Target: molybdopterin synthase catalytic subunit, from Mucoromycota.

Target sequence: MIKNIIEISSQELPSLELVADLVQDDSAGAISTFSGTTRDEFEGKKVIELEYEAYIPMAKKVLQELVLETRDKWDLKHIAVYHRTGVVPVGKVSVIIATSSKHRADSLNAVGYLIDELKARCPIWKREVYEDGSVWKGSCTGCKKAEF

Starting minibinder sequence: MTEEERKEAYRDEARRILKAHLELNKAMLKKQGYSDEDIAEFEKDFNEFAKRQVEEYQQLKSAGYAVKYSPV

Predicted structure:
């Protein structure tokens, strides 16, 4: 039975091993995965935290369409997409995508497509908080006089 | 500038940023063909979330952190 797993939750995501087991199939010779994690640095600034936000019903609708499109493009066994909302500390996982296929090309291409399209189309967005040792000029958002 | 004036300036900054992100997301969803009803429900939820974000942004900025909002 073909599985399409889409979960968006404030809970810590399952382990990568657990997600890979969910897409395992005896007829599949390949499992491909992507994990997005919170880095500790961006452009010389220390990352304090990332917070992800989504209106879950709409985000799930978008991901369901992406999964259908992906299956039209590649011959896949199973697909899993997990995205965390809320605060994701440094080193923790915010997104896991896993696909399985008979041979590696389909599952590899599908993972790449899914993460790129998720970032482009899914109304999940993030707030990034940095330790800031710099001073900017101006006091208004619309001024854009200094990088945050 | 007084402390309260600075805080309100940060709140106004957050409101402008969040409004811009709301409009980008609405346009993105419309381009994908989602219904006006679905987009309206998204906007309603986003606006509730935005109220909390305005205050948190002000608190973080007042404490000296840099804050950025972006698509995932």
């Amino acid at each position: 039975m073909i599985k399409n797993i889409i979960e968006i939750s404030s809970q810590e995501l399952p382990s990568l091993e657990l997600v890979a087991d969910l897409v395992q199939d005896d007829s599949a010779g390949a499992i491909s995965t992507f994990s997005g994690t919170t880095r500790d640095e961006f452009e010389g600034k220390k990352v304090i935290e990332l917070e992800y936000e989504a209106y879950i019903p709409m985000a799930k609708k978008v991901l369901q369409e992406l999964v259908l499109e992906t299956r039209d493009k590649w011959d896949l066994k199973h697909i899993a997409v997990y995205h965390r909302t809320g605060v994701v500390p440094v080193g923790k996982v915010s997104v896991i995508i896993a696909t399985s296929s008979k041979h590696r090309a389909d599952s590899l291409n599908a993972v790449g497509y899914l993460i790129d399209e998720l970032k482009a189309r899914c109304p999940i967005w993030k707030r990034e908080v940095y330790e800031d040792g710099s001073v900017w000029k101006g006091s208004c958002t619309g001024c854009k006089k200094a990088e945050f | 500038m007084t402390e309260e004036e600075r805080k309100e300036a940060y709140r106004d900054e957050a409101r402008r940023i969040l409004k811009a992100h709301l409009e980008l997301n609405k346009a993105m969803l419309k381009k994908q063909g989602y219904s006006d009803e679905d987009i309206a429900e998204f906007e309603k939820d986003f606006n509730e979330f935005a109220k909390r974000q305005v205050e948190e942004y002000q608190q973080l900025k007042s404490a000296g952190y840099a804050v950025k909002y972006s698509p995932v």

All structures and effects on binding described here come from computational prediction, not from laboratory measurement.

## Trial 1: D45G

Predicted binding affinity following D45G turns out higher. In helix 2 of the binder, Asp45 rests against target Tyr55, which glycine only grazes. Binder Phe42 meanwhile gains a contact with target Met58. Removing a charged side chain may let the helix settle better against this largely hydrophobic patch. The variant becomes the parent sequence.

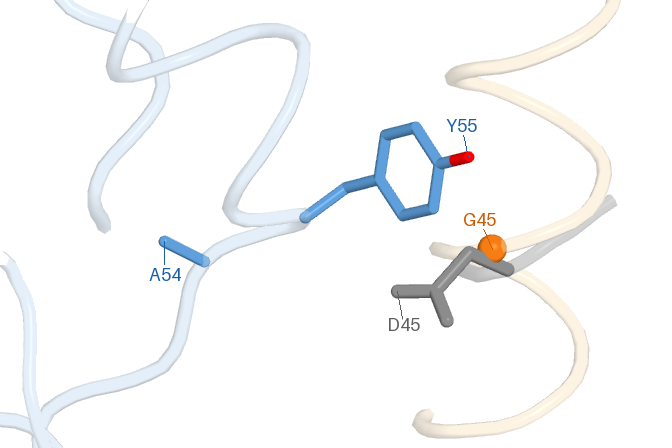
D45G beside target Ala54 and Tyr55, with the old side chain in gray, the new residue in orange and the target's residues in blue. Only one of the repeated predictions is pictured each time, with dashes for its possible hydrogen bonds; the text follows the consensus of the predictions, so the two can differ.

## Trial 2: L60Q

Relative to the parent sequence, L60Q is predicted to be detrimental to binding. Leu60 in binder helix 2 lies against target Arg127 and Val129. Glutamine still touches Val129 and hydrogen-bonds to Arg127, but binder Gln53 loses its hydrogen bond to target Glu51. Nonpolar contact seems to suit this spot better than an amide does. Leu60 stays.

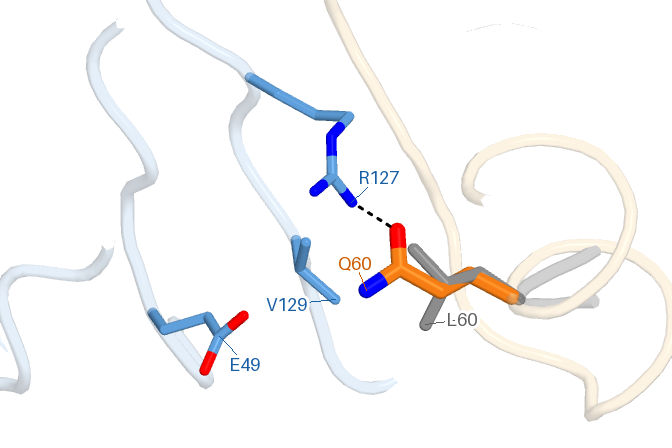
L60Q with target Glu49, Arg127 and Val129.

## Trial 3: Q32F

The modelled interface after Q32F is plausibly less stable. Gln32 in binder helix 1 hydrogen-bonds to both the backbone and the side chain of target Arg121, whereas phenylalanine can only lean against it. Binder Met28 and Leu29 also lose touch with target Pro123. New contacts, including those from binder Asn25 to target Trp125, apparently fail to compensate. The mutation is dropped.

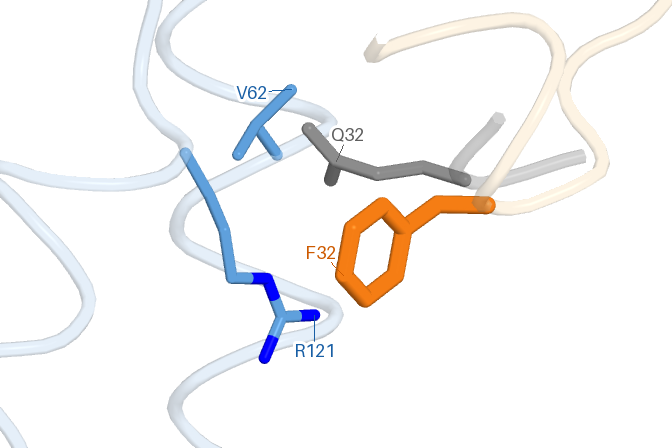
Q32F near target Val62 and Arg121.

## Trial 4: L29F/G64L/Y65R

Predicted consequence of L29F/G64L/Y65R: greatly weakened binding. In the parent sequence, Leu29 of helix 1 meets target Met58 and Pro123. In the loop after helix 2, Gly64 skims target Asp132 and Val135, and Tyr65 covers target Ile48 and Val129. The variant cannot be placed reliably on the target, so its contacts offer no explanation. Crowding by the larger residues at 29 and 64 is possible, but no single mutation can be blamed. None is kept.

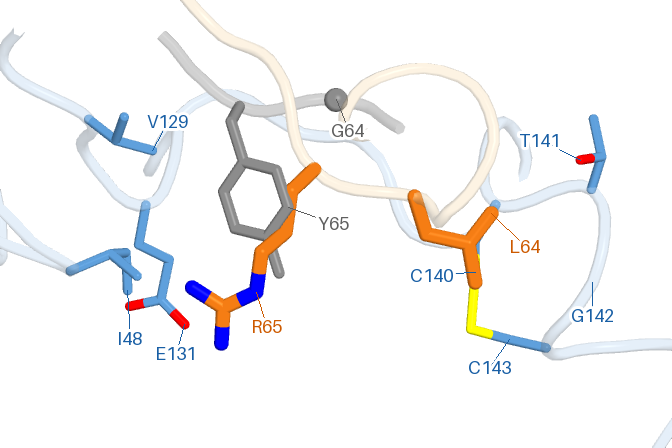
G64L/Y65R, with the variant laid onto the parent's pose, near target Ile48, Val129, Glu131 and Cys140 to Cys143.

## Trial 5: Q32E/E41L/F49H

The Q32E/E41L/F49H variant's predicted grip on the target is far looser than before. Binder Glu32 forms a salt bridge with target Arg121 in place of glutamine's hydrogen bonds. In binder helix 2, Leu41 hardly reaches target Tyr55, to which Glu41 hydrogen-bonds. His49 gives up the contact of Phe49 with target Trp125 and only brushes target Glu53 and Ala54. Any of these changes could contribute, and the parent sequence stands.

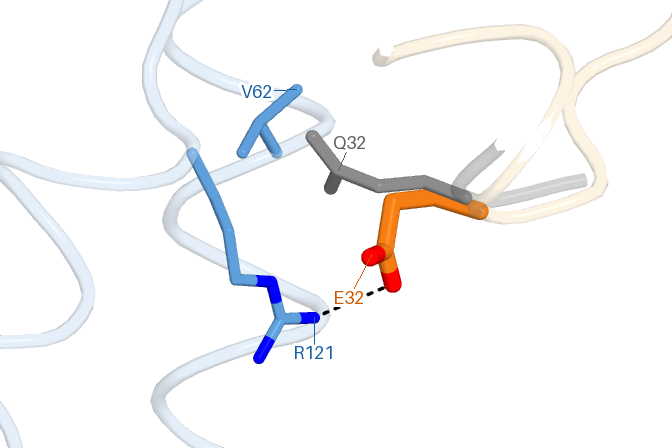
Q32E beside target Val62 and Arg121.

## Trial 6: F46L/F49R/Y69L

The computed binding call for F46L/F49R/Y69L is a large loss. Phe46 and Phe49 of binder helix 2 both contact target Trp125 in the parent, and Tyr69 of the binder's strand lies along target Arg127. No dependable bound arrangement emerges for the variant. Removing these rings while bringing a charge near Trp125 plausibly disrupts the hydrophobic centre of the interface, though the effects cannot be separated. The set is discarded.

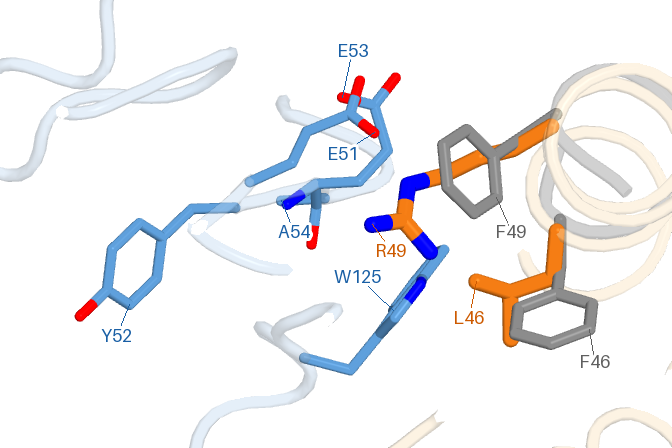
F46L/F49R, with the variant superimposed on the parent's pose, near target Glu51 to Ala54 and Trp125.

## Trial 7: A20G/E55D/A66E

Computed affinity following A20G/E55D/A66E is essentially unchanged. Binder positions 20 and 55, in helices 1 and 2, make no lasting target contact before or after. On the binder's strand, Glu66 retains alanine's backbone hydrogen bond and packing with target Tyr130 and adds a salt bridge to target Lys45. That pair may gain little over the same charges surrounded by water. The parent sequence is retained.

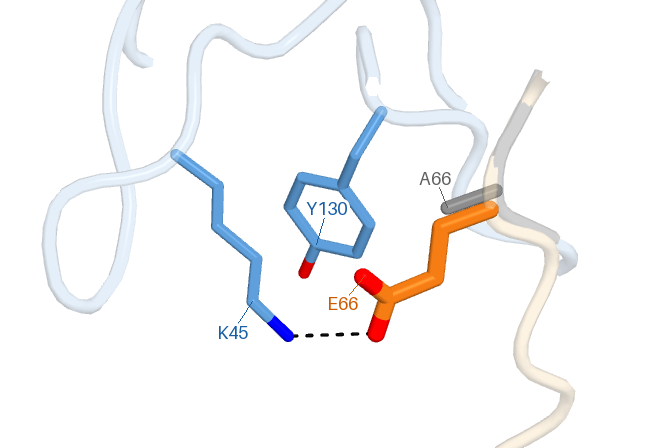
A66E with target Lys45 and Tyr130.

## Trial 8: K68L

K68L is expected to be about neutral for binding, relative to the parent sequence. The side chain at this binder strand position shifts its contact from target Glu128 to target Tyr130, while the backbone hydrogen bond to Glu128 persists. The main chain seems to matter more here than the side chain. The mutation is not carried forward.

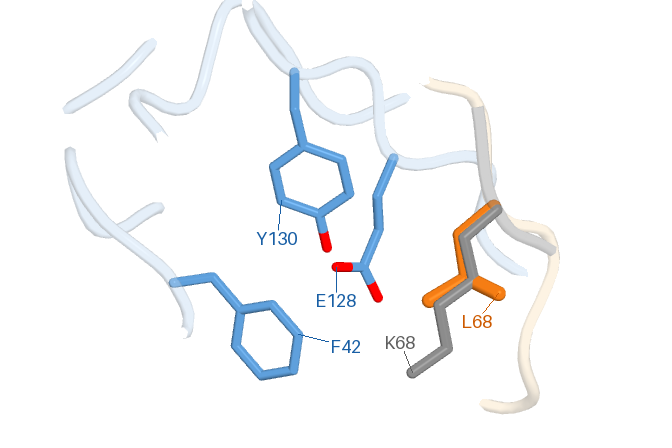
K68L among target Phe42, Glu128 and Tyr130.

## Trial 9: F49I

After F49I, the predicted interface is plausibly more stable. Ile49 in binder helix 2 keeps phenylalanine's contact with target Trp125 and also meets target Glu53. One turn along, binder Gln53 trades a hydrogen bond to target Arg127 for one to Trp125. A compact, branched hydrophobic residue may fit beside the tryptophan better than a phenyl ring does. F49I joins D45G in the parent sequence.

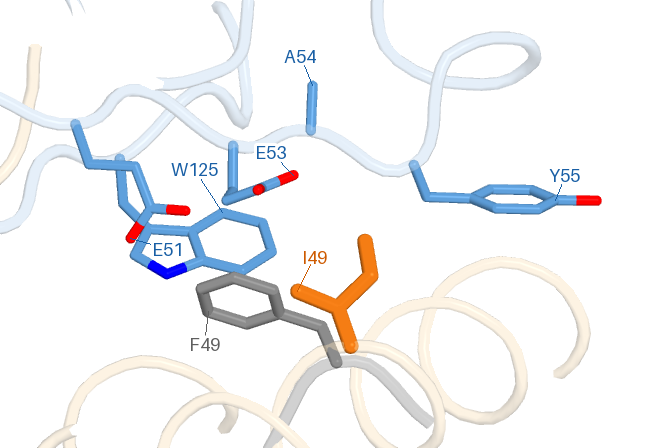
F49I with target Glu51, Glu53, Ala54, Tyr55 and Trp125.

## Trial 10: E41D/A66E/K68M

Modelled consequence of E41D/A66E/K68M: roughly preserved binding. Binder Asp41 touches and hydrogen-bonds to target Tyr55 just as glutamate does. On the binder's strand, Glu66 again pairs with target Lys45, and Met68 turns from target Glu128 toward Tyr130. The backbone hydrogen bonds at both strand positions survive, which may be why so little changes. The parent sequence stays as it is.

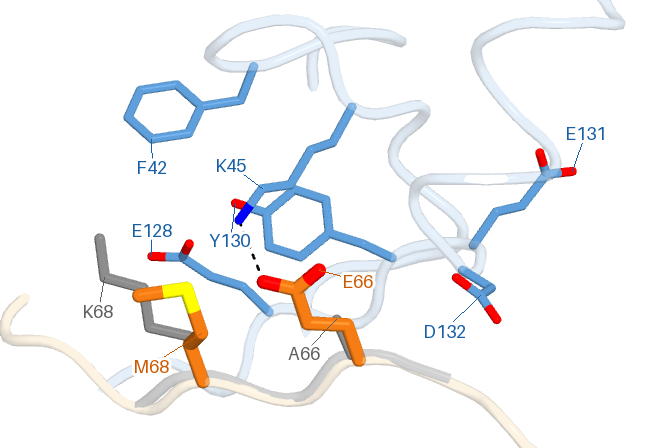
A66E/K68M near target Phe42, Lys45, Glu128 and Tyr130 to Asp132.

## Trial 11: H21L/N25F/E41D

The H21L/N25F/E41D variant's modelled grip on the target is tighter than before. In binder helix 1, His21 has no stable partner, whereas Leu21 reaches target Trp125. Phe25 keeps asparagine's contact with target Pro123 and extends to Trp125, which binder Val72 now touches too. Binder Asp41 maintains the interactions with target Tyr55, while the strand gives up some contacts with target Lys126 and Glu128.

Fuller hydrophobic cover of Trp125 is the likely reason, since E41D also appears in the neutral set of trial 10, but no mutation is tested alone. All three enter the parent sequence.

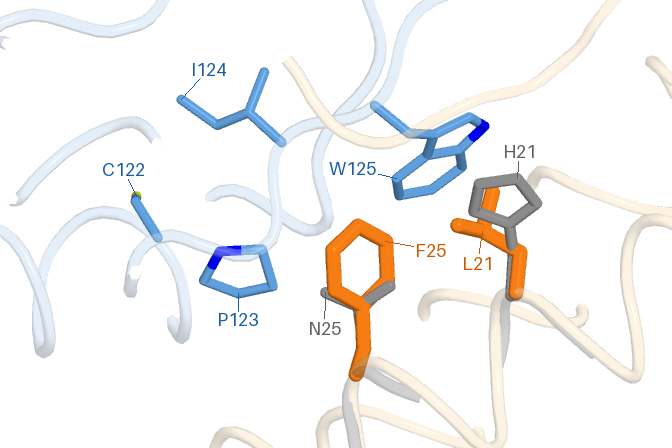
H21L/N25F beside target Cys122, Pro123, Ile124 and Trp125.

## Trial 12: V72A

The predicted binding call for V72A is no appreciable change. At the binder's C-terminus, alanine loses valine's side-chain contacts with target Lys119 and Trp125 but still touches target Tyr52 and Ile124. Its backbone hydrogen bonds to Lys119 and Ile124 remain and may be enough to hold this end in place. Val72 is retained.

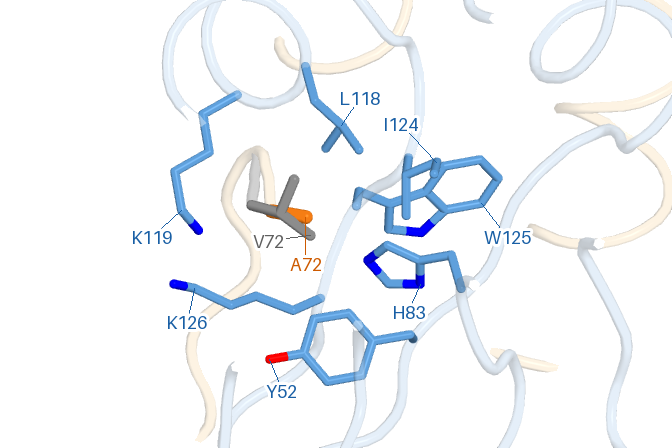
V72A among target Tyr52, His83, Leu118, Lys119 and Ile124 to Lys126.

## Trial 13: Y65R

Predicted affinity following Y65R turns out about the same. In the binder's loop, arginine takes over tyrosine's contacts with target Ile48 and Val129, presumably through its aliphatic stem, and adds a hydrogen bond to the backbone of target Glu131. This suggests that Y65R alone does not account for the loss in trial 4, although the parent has changed since. Tyr65 stays.

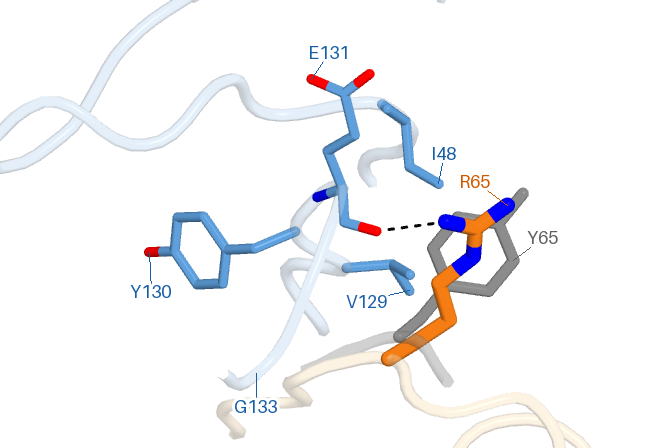
Y65R with target Ile48, Val129, Tyr130, Glu131 and Gly133.

## Trial 14: L21Y/Q32E/F42W

Compared with the parent sequence, L21Y/Q32E/F42W is predicted to harm binding. Binder Tyr21 loses leucine's contact with target Trp125. Binder Glu32 again exchanges hydrogen bonds for a salt bridge with target Arg121, and it sits near the like charge of target Glu69. In binder helix 2, Trp42 still meets target Tyr55 and Met58, but both it and binder Leu29 lose target Pro123. Poorer hydrophobic fit and charge repulsion could each play a part. The set is dropped.

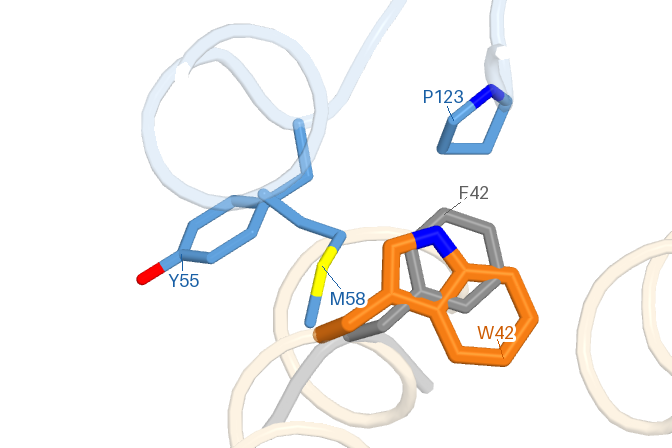
F42W near target Tyr55, Met58 and Pro123.

## Trial 15: L18M

The computed interface after L18M is plausibly as stable as before. Leu18 in binder helix 1 makes only glancing contact with target Trp125 in the current parent, and methionine does the same. Exchanging similar hydrophobic residues at the edge of the patch appears to matter little. Leu18 is kept.

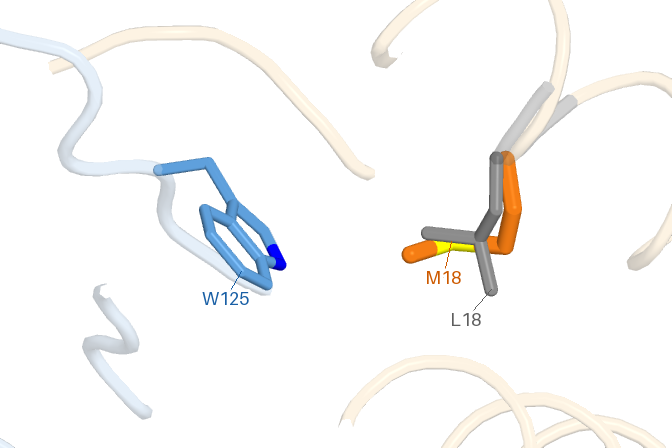
L18M with target Trp125.

## Trial 16: L29M/I49V/E56D

Expected consequence of L29M/I49V/E56D: weakened binding. Binder Met29 keeps leucine's contact with target Met58 but loses target Pro123, and binder Tyr34 parts from Met58 as binder Asp38 meets it. In helix 2, Val49 still touches target Glu53 and Trp125, and Asp56 preserves the salt bridge to target Arg127. The clearest changes surround position 29, but the shorter side chains at 49 and 56 could also carry a cost. None of the mutations is adopted.

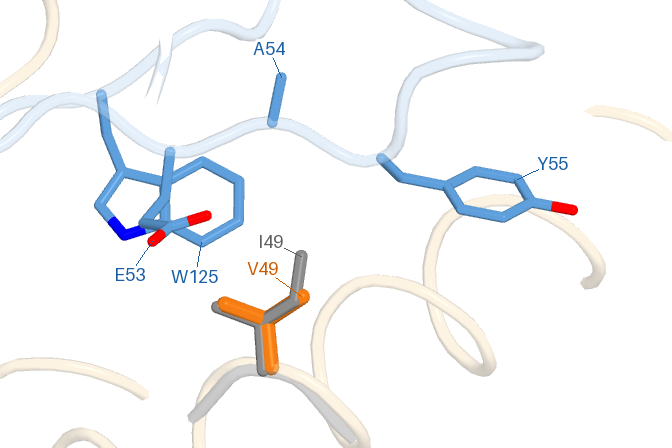
I49V beside target Glu53, Ala54, Tyr55 and Trp125.

## Trial 17: M28F/Q53N/P71W

The M28F/Q53N/P71W variant's computed grip on the target is looser than before. In binder helix 1, Phe28 loses methionine's contact with target Arg121. In helix 2, Asn53 keeps the hydrogen bond to target Trp125 but switches from target Glu51 to Glu53, which also lies close to the like-charged binder Glu56. On the binder's strand, Pro71 only skims the target, whereas Trp71 touches target Ala120 and Arg121 and hydrogen-bonds to the backbone of Lys119 and Cys122. These additions apparently do not offset the other changes, and the parent sequence stands.

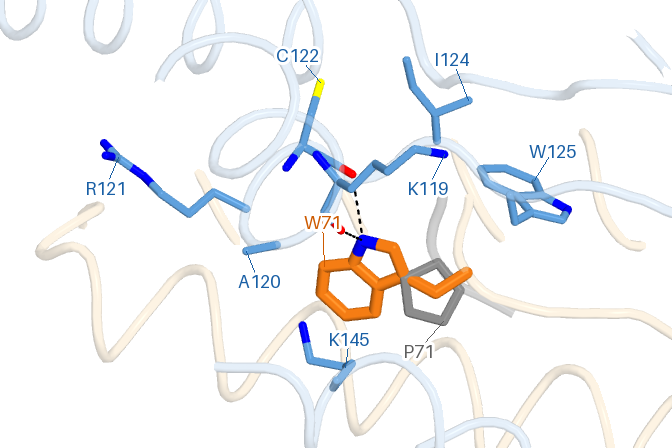
P71W among target Lys119 to Cys122, Ile124, Trp125 and Lys145.

## Trial 18: V67R

The modelled binding call for V67R is a loss. Val67 on the binder's strand rests against target Arg127. Arginine reaches target Val129 as well, but it places a positive charge beside Arg127. Binder Gln53 loses its hydrogen bond to target Glu51, and binder Leu60 its contact with Val129. Repulsion and crowding are both plausible causes. Val67 stays.

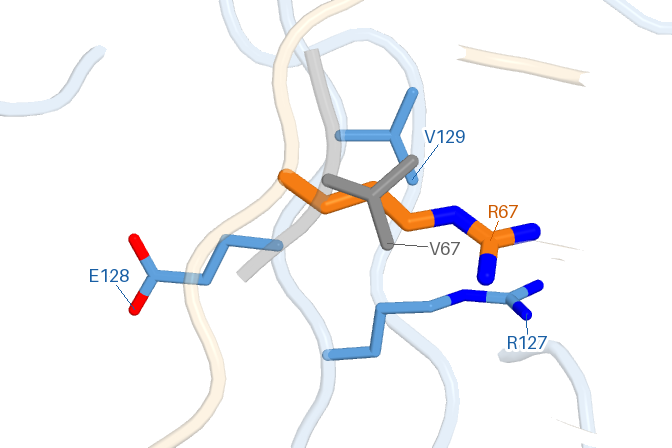
V67R with target Arg127, Glu128 and Val129.

## Trial 19: D41P

Computed affinity following D41P turns out roughly unchanged. Proline in binder helix 2 still touches target Tyr55 but lacks aspartate's hydrogen bond to it. That bond therefore seems dispensable, and its loss alone is unlikely to explain trial 5, where Leu41 also gives up most of the contact. Asp41 is retained.

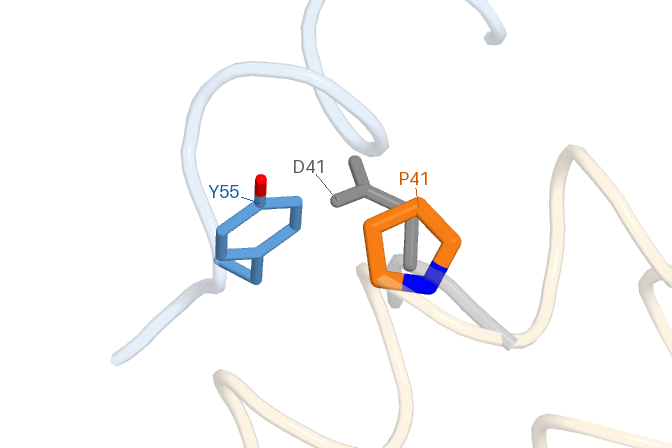
D41P beside target Tyr55.

## Resulting design

The best design overall is the trial 11 variant, which carries H21L/N25F/E41D/D45G/F49I and is predicted to bind far better than the start.

Final sequence: MTEEERKEAYRDEARRILKALLELFKAMLKKQGYSDEDIADFEKGFNEIAKRQVEEYQQLKSAGYAVKYSPV

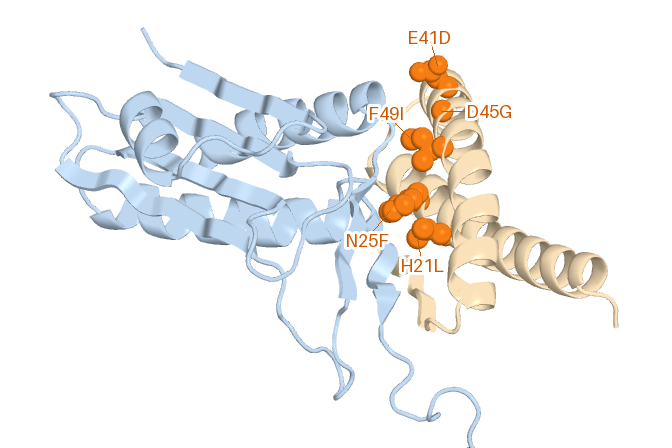
The whole final complex, with the target in pale blue, the binder in pale orange and the side chains that differ from the start as orange spheres.

## What this target wants from a binder

The predictions favor hydrophobic cover around target Trp125 and Pro123. Binder Leu21, Phe25, Phe46 and Ile49 surround the tryptophan, with isoleucine preferred to phenylalanine at 49. Binder Leu29, Tyr34 and Phe42 between them extend the cover over target Pro123, Met58 and Tyr55, and glycine is preferred to aspartate at nearby position 45.

Around this centre, the favored binder has Gln32 hydrogen-bonding to target Arg121 and Gln53 to target Glu51 and Trp125. Salt bridges join binder Asp38 to target Lys61, binder Arg52 to target Glu51 and Glu53, and binder Glu56 to target Arg127, though none is tested alone. Nonpolar Leu60 and Val67 suit the surface along target Arg127. The binder's C-terminal stretch pairs with the target's backbone through positions 66, 68, 70 and 72, and the substitutions tried at 66, 68 and 72 leave both that pairing and predicted binding largely intact.

The predictions argue against phenylalanine at binder position 32, glutamine at 60 and arginine at 67. They also disfavor combinations that strip hydrophobic contact from target Trp125 or Pro123, and they give little reward for extra polar contacts from binder positions 65 and 66.